A nanobody against a fibronectin type-III domain

The target is a fibronectin type-III domain-containing protein. The nanobody sits mostly on its loops, at a site combining a stretch around a lysine, a proline and tryptophan patch, and nearby acidic side chains.

Target sequence: MCLLRPLLLPPGPPGAPGGVVVRDIGDTSVQLSWSRGFDNHSPIAKYTLQARTLPSGKPVNPANIEGNAETAQVLGLTPWTDYEFRVLASNILGTGEPSGPSSKIQTKEAGQSPGGAVVSGTDTSSP

Starting nanobody: EVQLVESGGGVVQPGGSLRLSCVASRIIIRFHSMAWYRQTPGNQRDWLATINSNGKTGYADSVKGRFTVSRDNAKNTVYLQMNSLRPEDTALYYCRDPGYDYWGQGTLVTVSS

The predicted pose of the binder on its target:
């Protein structure tokens, strides 16, 4: 007697993360949060963060984040610049579709220049 | 290959002025934000100014009121007008396209009596 069972759905790349929110907007940094997408039957191994200047810019990947995280700080941003962010999840089978873009944000002007920070001696602030 | 080429650096006395230029080639910067940075030996590059594609400008506190960033899209060029220069403005000045992470090679500004 041959028993045929339906196969379980095969694993695949993760679903898109959702709800990308930008908080704590600084001059060179932001805090991102997102919700996990469907892992598609294989544990999420990492998230790839994607930053893009607006209105025209190439997406760049400032960080990869461990797969159990749903928040991260993005560093290395340019002050006074418009950005949007996306998040992609990856498992051992590949990278899924990107999240929808975050709302547009503008990084702040830097709060203090190098000239405002006094350092004794012959360094950058010495005439 | 894409290049950002700064020019206009030099030696100037305190209180003097210089105008820096950044000419882009192999990329059209009309729709890009463009930024100026400077670096002194042993330190990180420090942001000075950004001009957005719509012409809005932001400045670091140390240069606000003394430096003016502008753009001439017809010449594919960004400028930094530097007035009331001080010895602490001595640095290597860089142009950057943050949207594509391009940097120029830098132009040296020396302010000394």
């Amino acid at each position: 007697m041959c028993l045929l069972r339906p196969l379980l759905l095969p694993p695949g790349p993760p679903g898109a993360p959702g709800g990308v929110v930008v908080r704590d907007i600084g001059d060179t940094s932001v805090q991102l949060s997102w919700s996990r997408g469907f892992d598609n039957h294989s544990p999420i191994a990492k998230y790839t963060l994607q930053a893009r200047t607006l209105p025209s810019g190439k997406p760049v990947n400032p960080a990869n984040i461990e797969g159990n995280a749903e928040t991260a700080q993005v560093l290395g941003l340019t002050p006074w610049t418009d950005y949007e962010f996306r998040v992609l999840a990856s498992n051992i089978l590949g990278t899924g579709e990107p999240s929808g873009p975050s709302s547009k944000i503008q990084t702040k002007e830097a709060g203090q220049s190098p000239g405002g920070a006094v350092v004794s001696g012959t360094d950058t602030s010495s005439p | 290959e894409v290049q950002l080429v700064e020019s206009g650096g030099g030696v100037v006395q305190p209180g003097g002025s210089l105008r820096l230029s950044c000419v882009a080639s192999r990329i059209i910067i009309r729709f890009h934000s463009m930024a100026w940075y400077r670096q002194t030996p042993g330190n990180q590059r420090d942001w000075l100014a950004t001009i957005n594609s719509n012409g809005k400008t932001g400045y670091a506190d140390s240069v606000k009121g003394r430096f003016t960033v502008s753009r001439d899209n017809a010449k594919n060029t960004v400028y930094l007008q530097m007035n009331s220069l001080r010895p602490e403005d001595t640095a290597l000045y860089y142009c950057r396209d943050p949207g594509y992470d391009y940097w120029g090679q830098g132009t040296l500004v020396t302010v000394s009596s």

Numbering runs sequentially along each chain, without an antibody scheme. All structures and binding outcomes here are computational estimates, and none has been measured.

The site comprises target T53 to K58, T78 to D82, Q106 and E109 to G111. At the start, binder W47 and T50 rest against target W80, binder K64 pairs with target E109, and CDR3 meets target G57, K58 and T78.

1. S53R in CDR2 and G99H in CDR3 are expected to reduce affinity sharply. Binder S53 grazes target P55, while binder G99 hydrogen bonds to target K58, backbone to backbone. The variant has no reliable pose, so crowding by the larger side chains is only a guess.

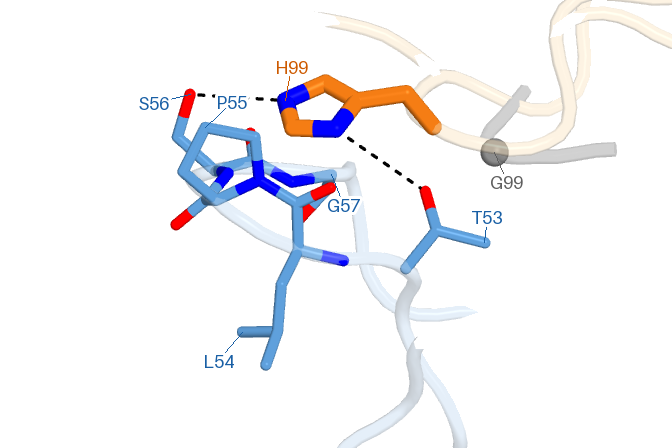
G99H near target T53 to G57, with the old side chain gray, the new one orange and target residues blue. The close-ups each come from a single predicted structure, whose polar contacts are dashed; the text counts only contacts that most of the models share.

2. Pairing F31Y in CDR1 with G99Q also brings a large predicted loss. Binder F31 only skims target P55 and S56, and the variant cannot be placed confidently. Losing glycine is common to both rounds, which suggests that the close backbone approach to target K58 leaves little room.

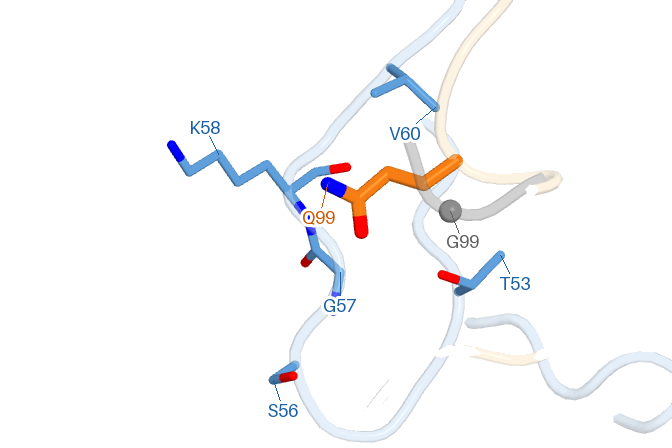
G99Q beside target T53, S56, G57 and K58.

3. I28S in CDR1 and N52K in CDR2 are expected to enhance affinity, and this becomes the running best. Binder N52 hardly reaches the target, whereas the longer, positive lysine packs against target D82, forms a salt bridge with it and hydrogen bonds to target Q106. Binder position 28 makes no steady contact either way, so lysine is the likelier contributor, though it is not tested alone.

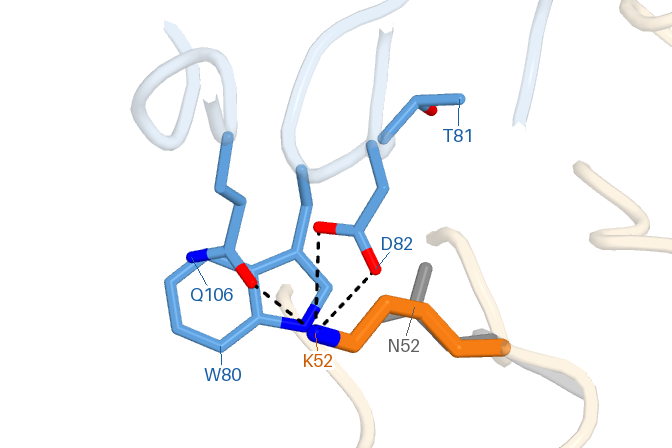
N52K among target W80, T81, D82 and Q106.

4. With S53L and K56V, both in CDR2, predicted affinity falls steeply. The original residues lightly touch target P55 and W80, respectively. Greasy replacements might seem suited to those rings, but no dependable pose emerges to show what happens.

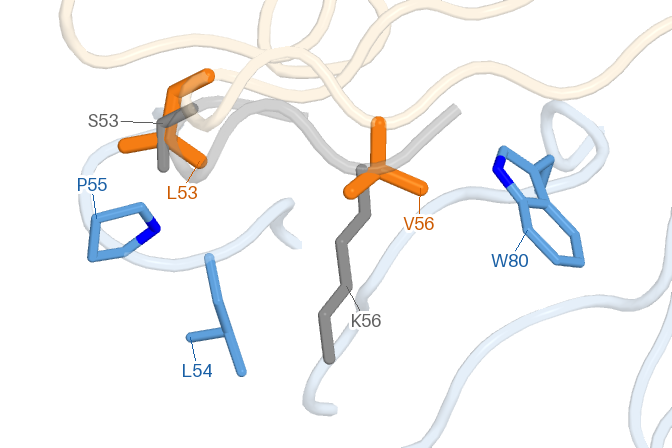
S53L and K56V near target L54, P55 and W80.

5. S53A and G58Y in CDR2 are expected to weaken binding greatly. Alanine removes a hydroxyl near target P55, and tyrosine adds a ring where binder G58 brushes target W80 and E109. A poor fit for that ring is plausible, but the pose is too uncertain to tell.

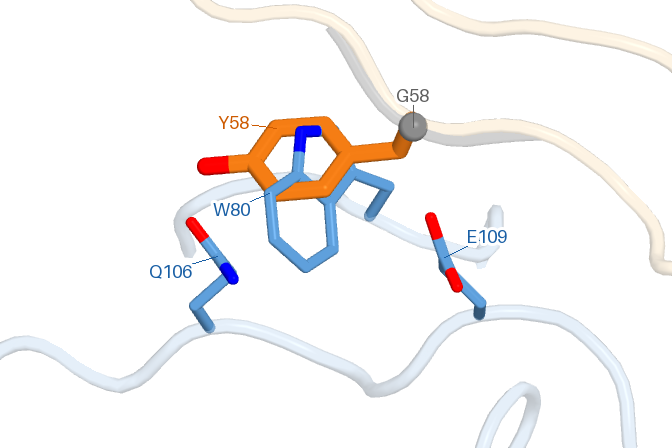
G58Y laid onto the earlier design's pose, with target W80, Q106 and E109.

6. The combination of S53D and G99A is expected to reduce affinity. Binder D53 now packs against target P55, and binder A99 keeps the backbone bond to target K58. These contacts do not explain the loss.

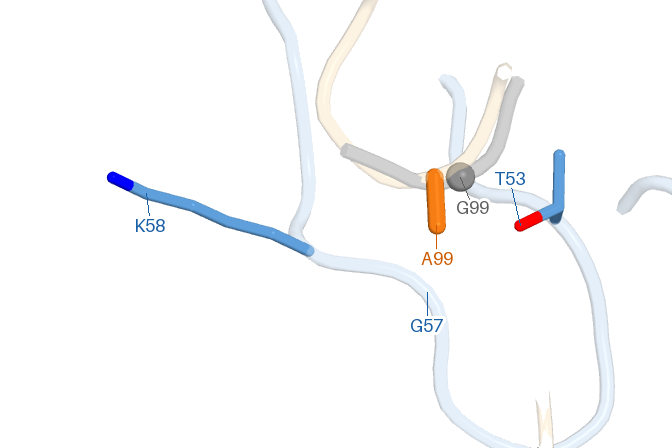
G99A next to target T53, G57 and K58.

7. A large drop in affinity is predicted for K52H with the CDR3 substitution Y100E, and the pose becomes unreliable. Histidine is shorter and mostly neutral, a poor stand-in for lysine at target D82. Glutamate replaces a ring that lies against target G57 and K58 and now hydrogen bonds to target S56. Either loss could matter.

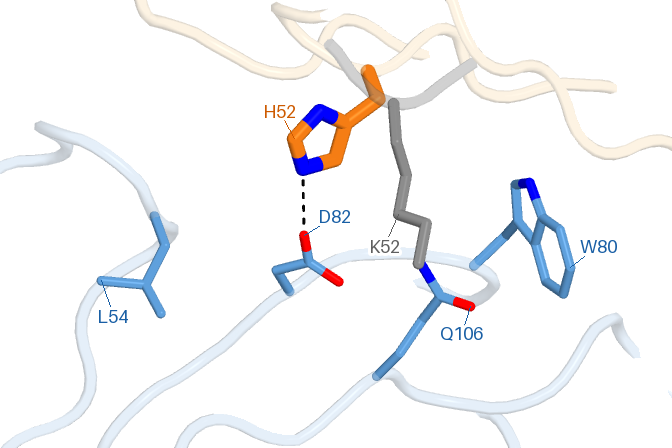
K52H with target L54, W80, D82 and Q106.

8. A35L in CDR1 together with G58L is expected to reduce affinity heavily. Binder A35 just reaches target T78, and binder G58 borders target W80. No convincing complex results, perhaps because these small residues occupy spaces too tight for leucine.

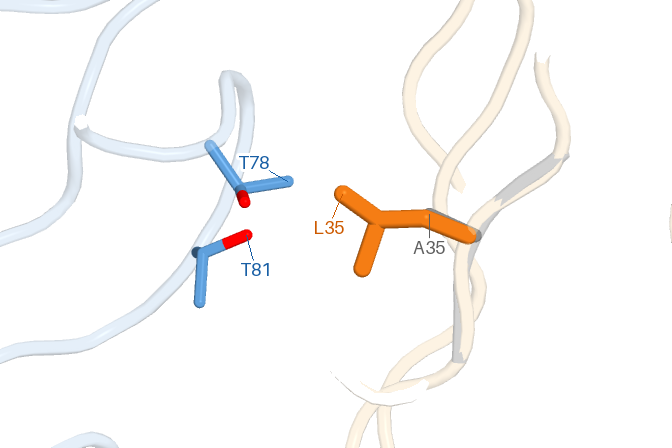
A35L laid onto the earlier design's pose, near target T78 and T81.

9. F31L and the CDR2 substitution T57S raise predicted affinity, and both join the running best. Binder L31 skims target P55 and S56 just as phenylalanine did. Binder S57 only brushes target W80, without the backbone hydrogen bond that threonine made. The contacts leave this gain unexplained.

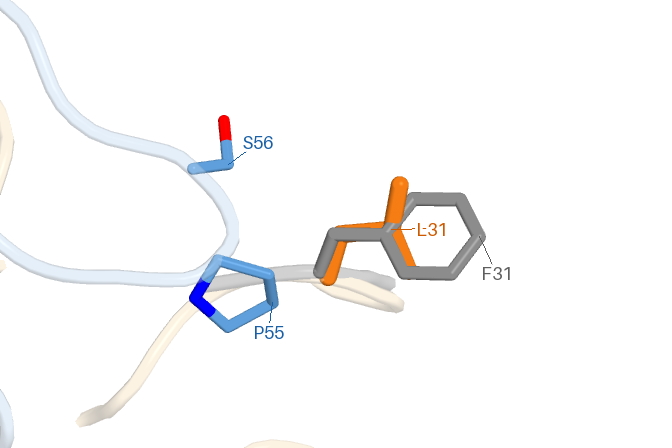
F31L beside target P55 and S56.

10. For H32Q in CDR1 with G99H, much weaker binding is expected. Binder position 32 stays marginal at target S56. Binder H99 hydrogen bonds to target T53 and packs on T53 and G57, but the backbone bond to target K58 disappears. Although binder L31 gains packing on target S56, binder Y100 loses its hold on S56 and G57. The new contacts seem a poor trade for the original CDR3 arrangement.

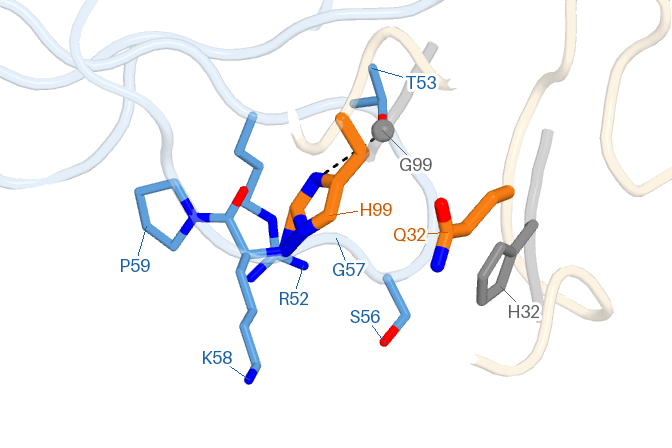
G99H and H32Q with target R52, T53 and S56 to P59.

11. S57Y and G58Y are expected to cut affinity severely. Adjacent tyrosines replace small binder residues at the edge of target W80, and no trustworthy pose remains. As in rounds 5 and 8, bulk at binder position 58 is a suspect.

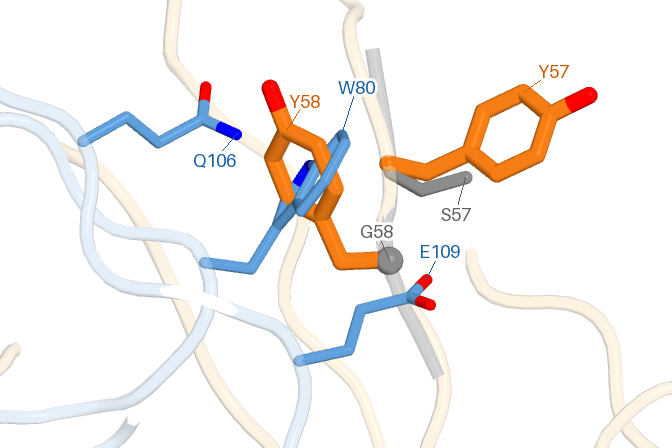
S57Y and G58Y laid onto the earlier design's pose, near target W80, Q106 and E109.

12. Predicted affinity is far lower with K52R and S53D. Binder R52 keeps the salt bridge to target D82 and leans on target W80, but gives up the D82 packing and the hydrogen bond to target Q106. Binder D53 packs on target P55, binder Y37 bonds to target T78, and binder Y100 switches its bond to the backbone of target S56. Lysine's shape may matter as well as its charge, though the aspartate could also be responsible.

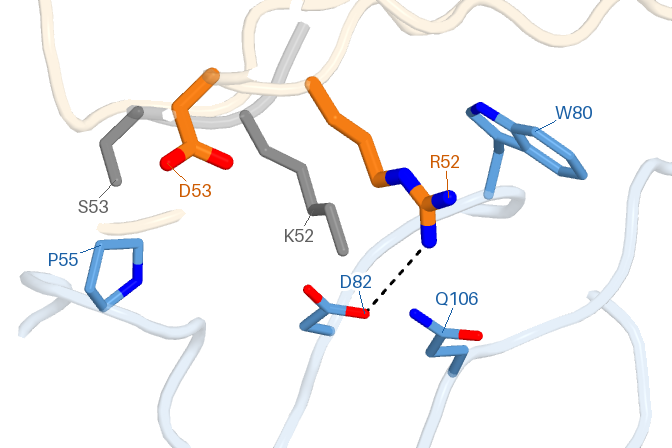
K52R and S53D with target P55, W80, D82 and Q106.

13. L31Y, joined by Y59A in CDR2, is expected to reduce affinity. Binder Y31 gains nothing at target P55 and S56, and binder A59 retains the backbone bond to target E109. Binder D61, however, now lies close to E109, and repulsion between the acids may contribute.

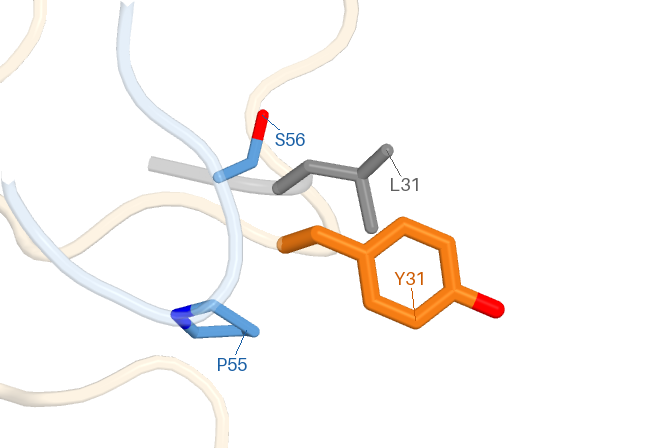
L31Y near target P55 and S56.

14. Weaker binding is also predicted for L31D with S53V. Binder D31 remains peripheral and binder V53 packs against target P55, but binder Y100 loses its hydrogen bond to target S56. The added packing may not repay that loss.

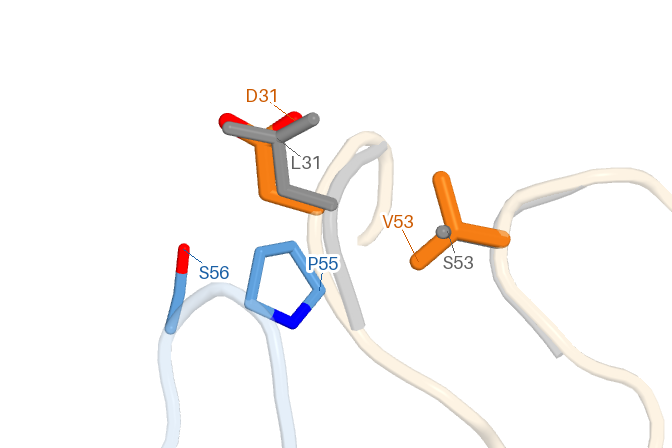
L31D and S53V by target P55 and S56, with the old binder laid onto the new pose.

15. S33P in CDR1 and Y59F are expected to enhance affinity, making this the running best. Binder S33 only grazed target L54 and T81, while proline packs on target T53 and T81. Binder L31 gains a backbone-to-backbone bond with target S56, possibly because proline stiffens CDR1 in a suitable shape. Binder F59 keeps the backbone bond to target E109. The two substitutions' contributions cannot be separated.

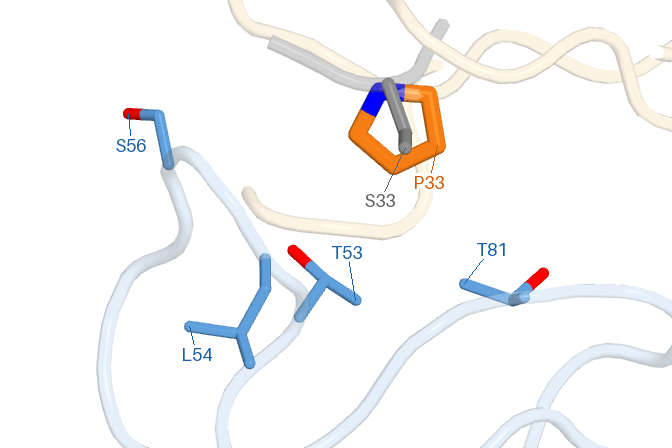
S33P among target T53, L54, S56 and T81.

16. With L31I and G99R, expected affinity drops markedly. The pose shifts, and both positions lose their backbone bonds, to target S56 and K58 respectively. Binder R99 packs on target G57, but binder S53 loses its packing on target P55, and binder R96 and Y100 lose their bonds to target T78 and S56. The disruption fits a tight space around binder position 99.

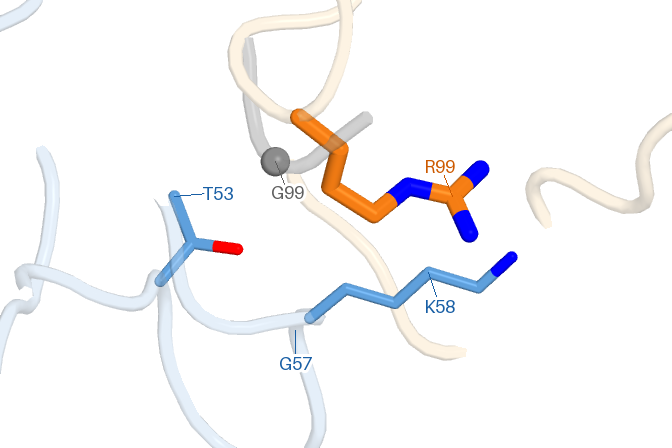
G99R near target T53, G57 and K58.

17. K56V and G58V are expected to reduce affinity substantially. Both valines pack on target W80, and binder V58 also meets target E109, but the nanobody moves. Binder W47 loses its packing on W80, binder S57 its backbone bond to W80 (regained in the running best), and binder K52 its packing on target D82. The valines appear to displace better contacts.

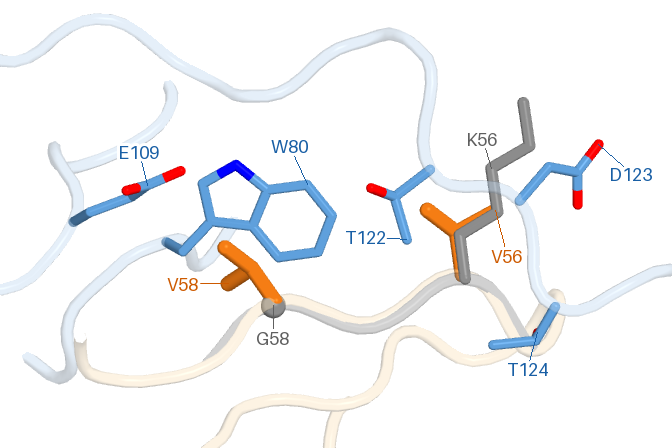
G58V and K56V with target W80, E109 and T122 to T124, the old binder laid onto the new pose.

18. G58I with D101E in CDR3 gives a large predicted loss and no credible pose. Binder D101 has no steady target contact, so added bulk beside target W80 and E109 is the likelier cause.

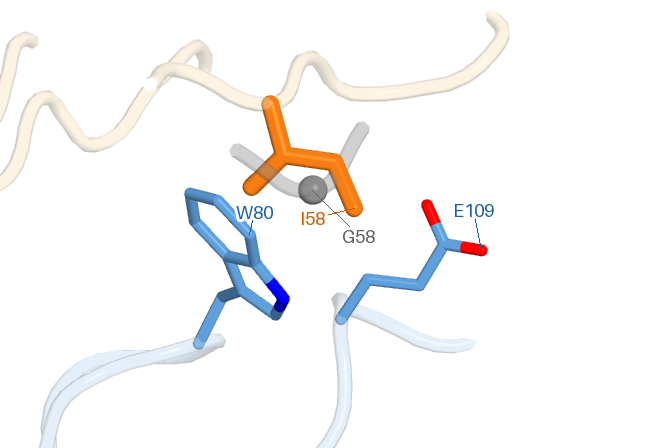
G58I beside target W80 and E109.

The overall best comes from round 15 and carries I28S, F31L, S33P, N52K, T57S and Y59F. Its interface is modelled with confidence, and it is predicted to bind far better than the starting nanobody.

Final nanobody: EVQLVESGGGVVQPGGSLRLSCVASRISIRLHPMAWYRQTPGNQRDWLATIKSNGKSGFADSVKGRFTVSRDNAKNTVYLQMNSLRPEDTALYYCRDPGYDYWGQGTLVTVSS

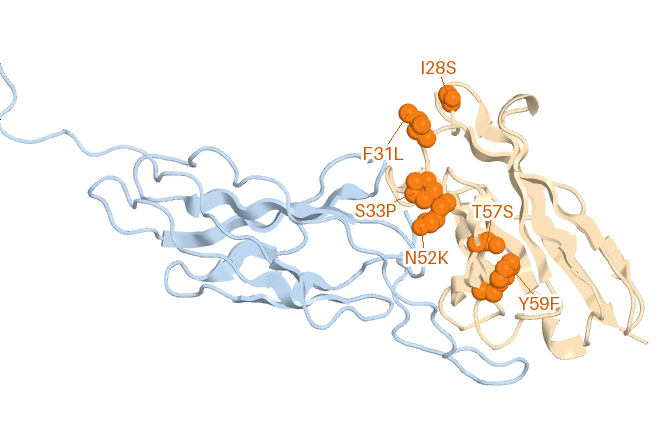
The final complex, with the target pale blue, the binder pale orange and side chains that differ from the start as orange spheres.

The predictions favor a binder that covers target P79 and W80 with aromatic W47 and small, polar T50, and meets target D82 and E109 with lysines at 52 and 64. Compact P33 suits target T53 and T81. Binder R96 and P98 hold target T78, while aromatic Y100 spans target S56 to K58. Backbone bonds from binder L31, S57, F59 and G99 complete the interface.

They also favor keeping glycine at binder positions 58 and 99 and serine at 53: every variant replacing one of these has lower predicted affinity, though always alongside a second substitution. Avoid bulk at the glycines, an acid close to target E109, and extra packing that costs established hydrogen bonds.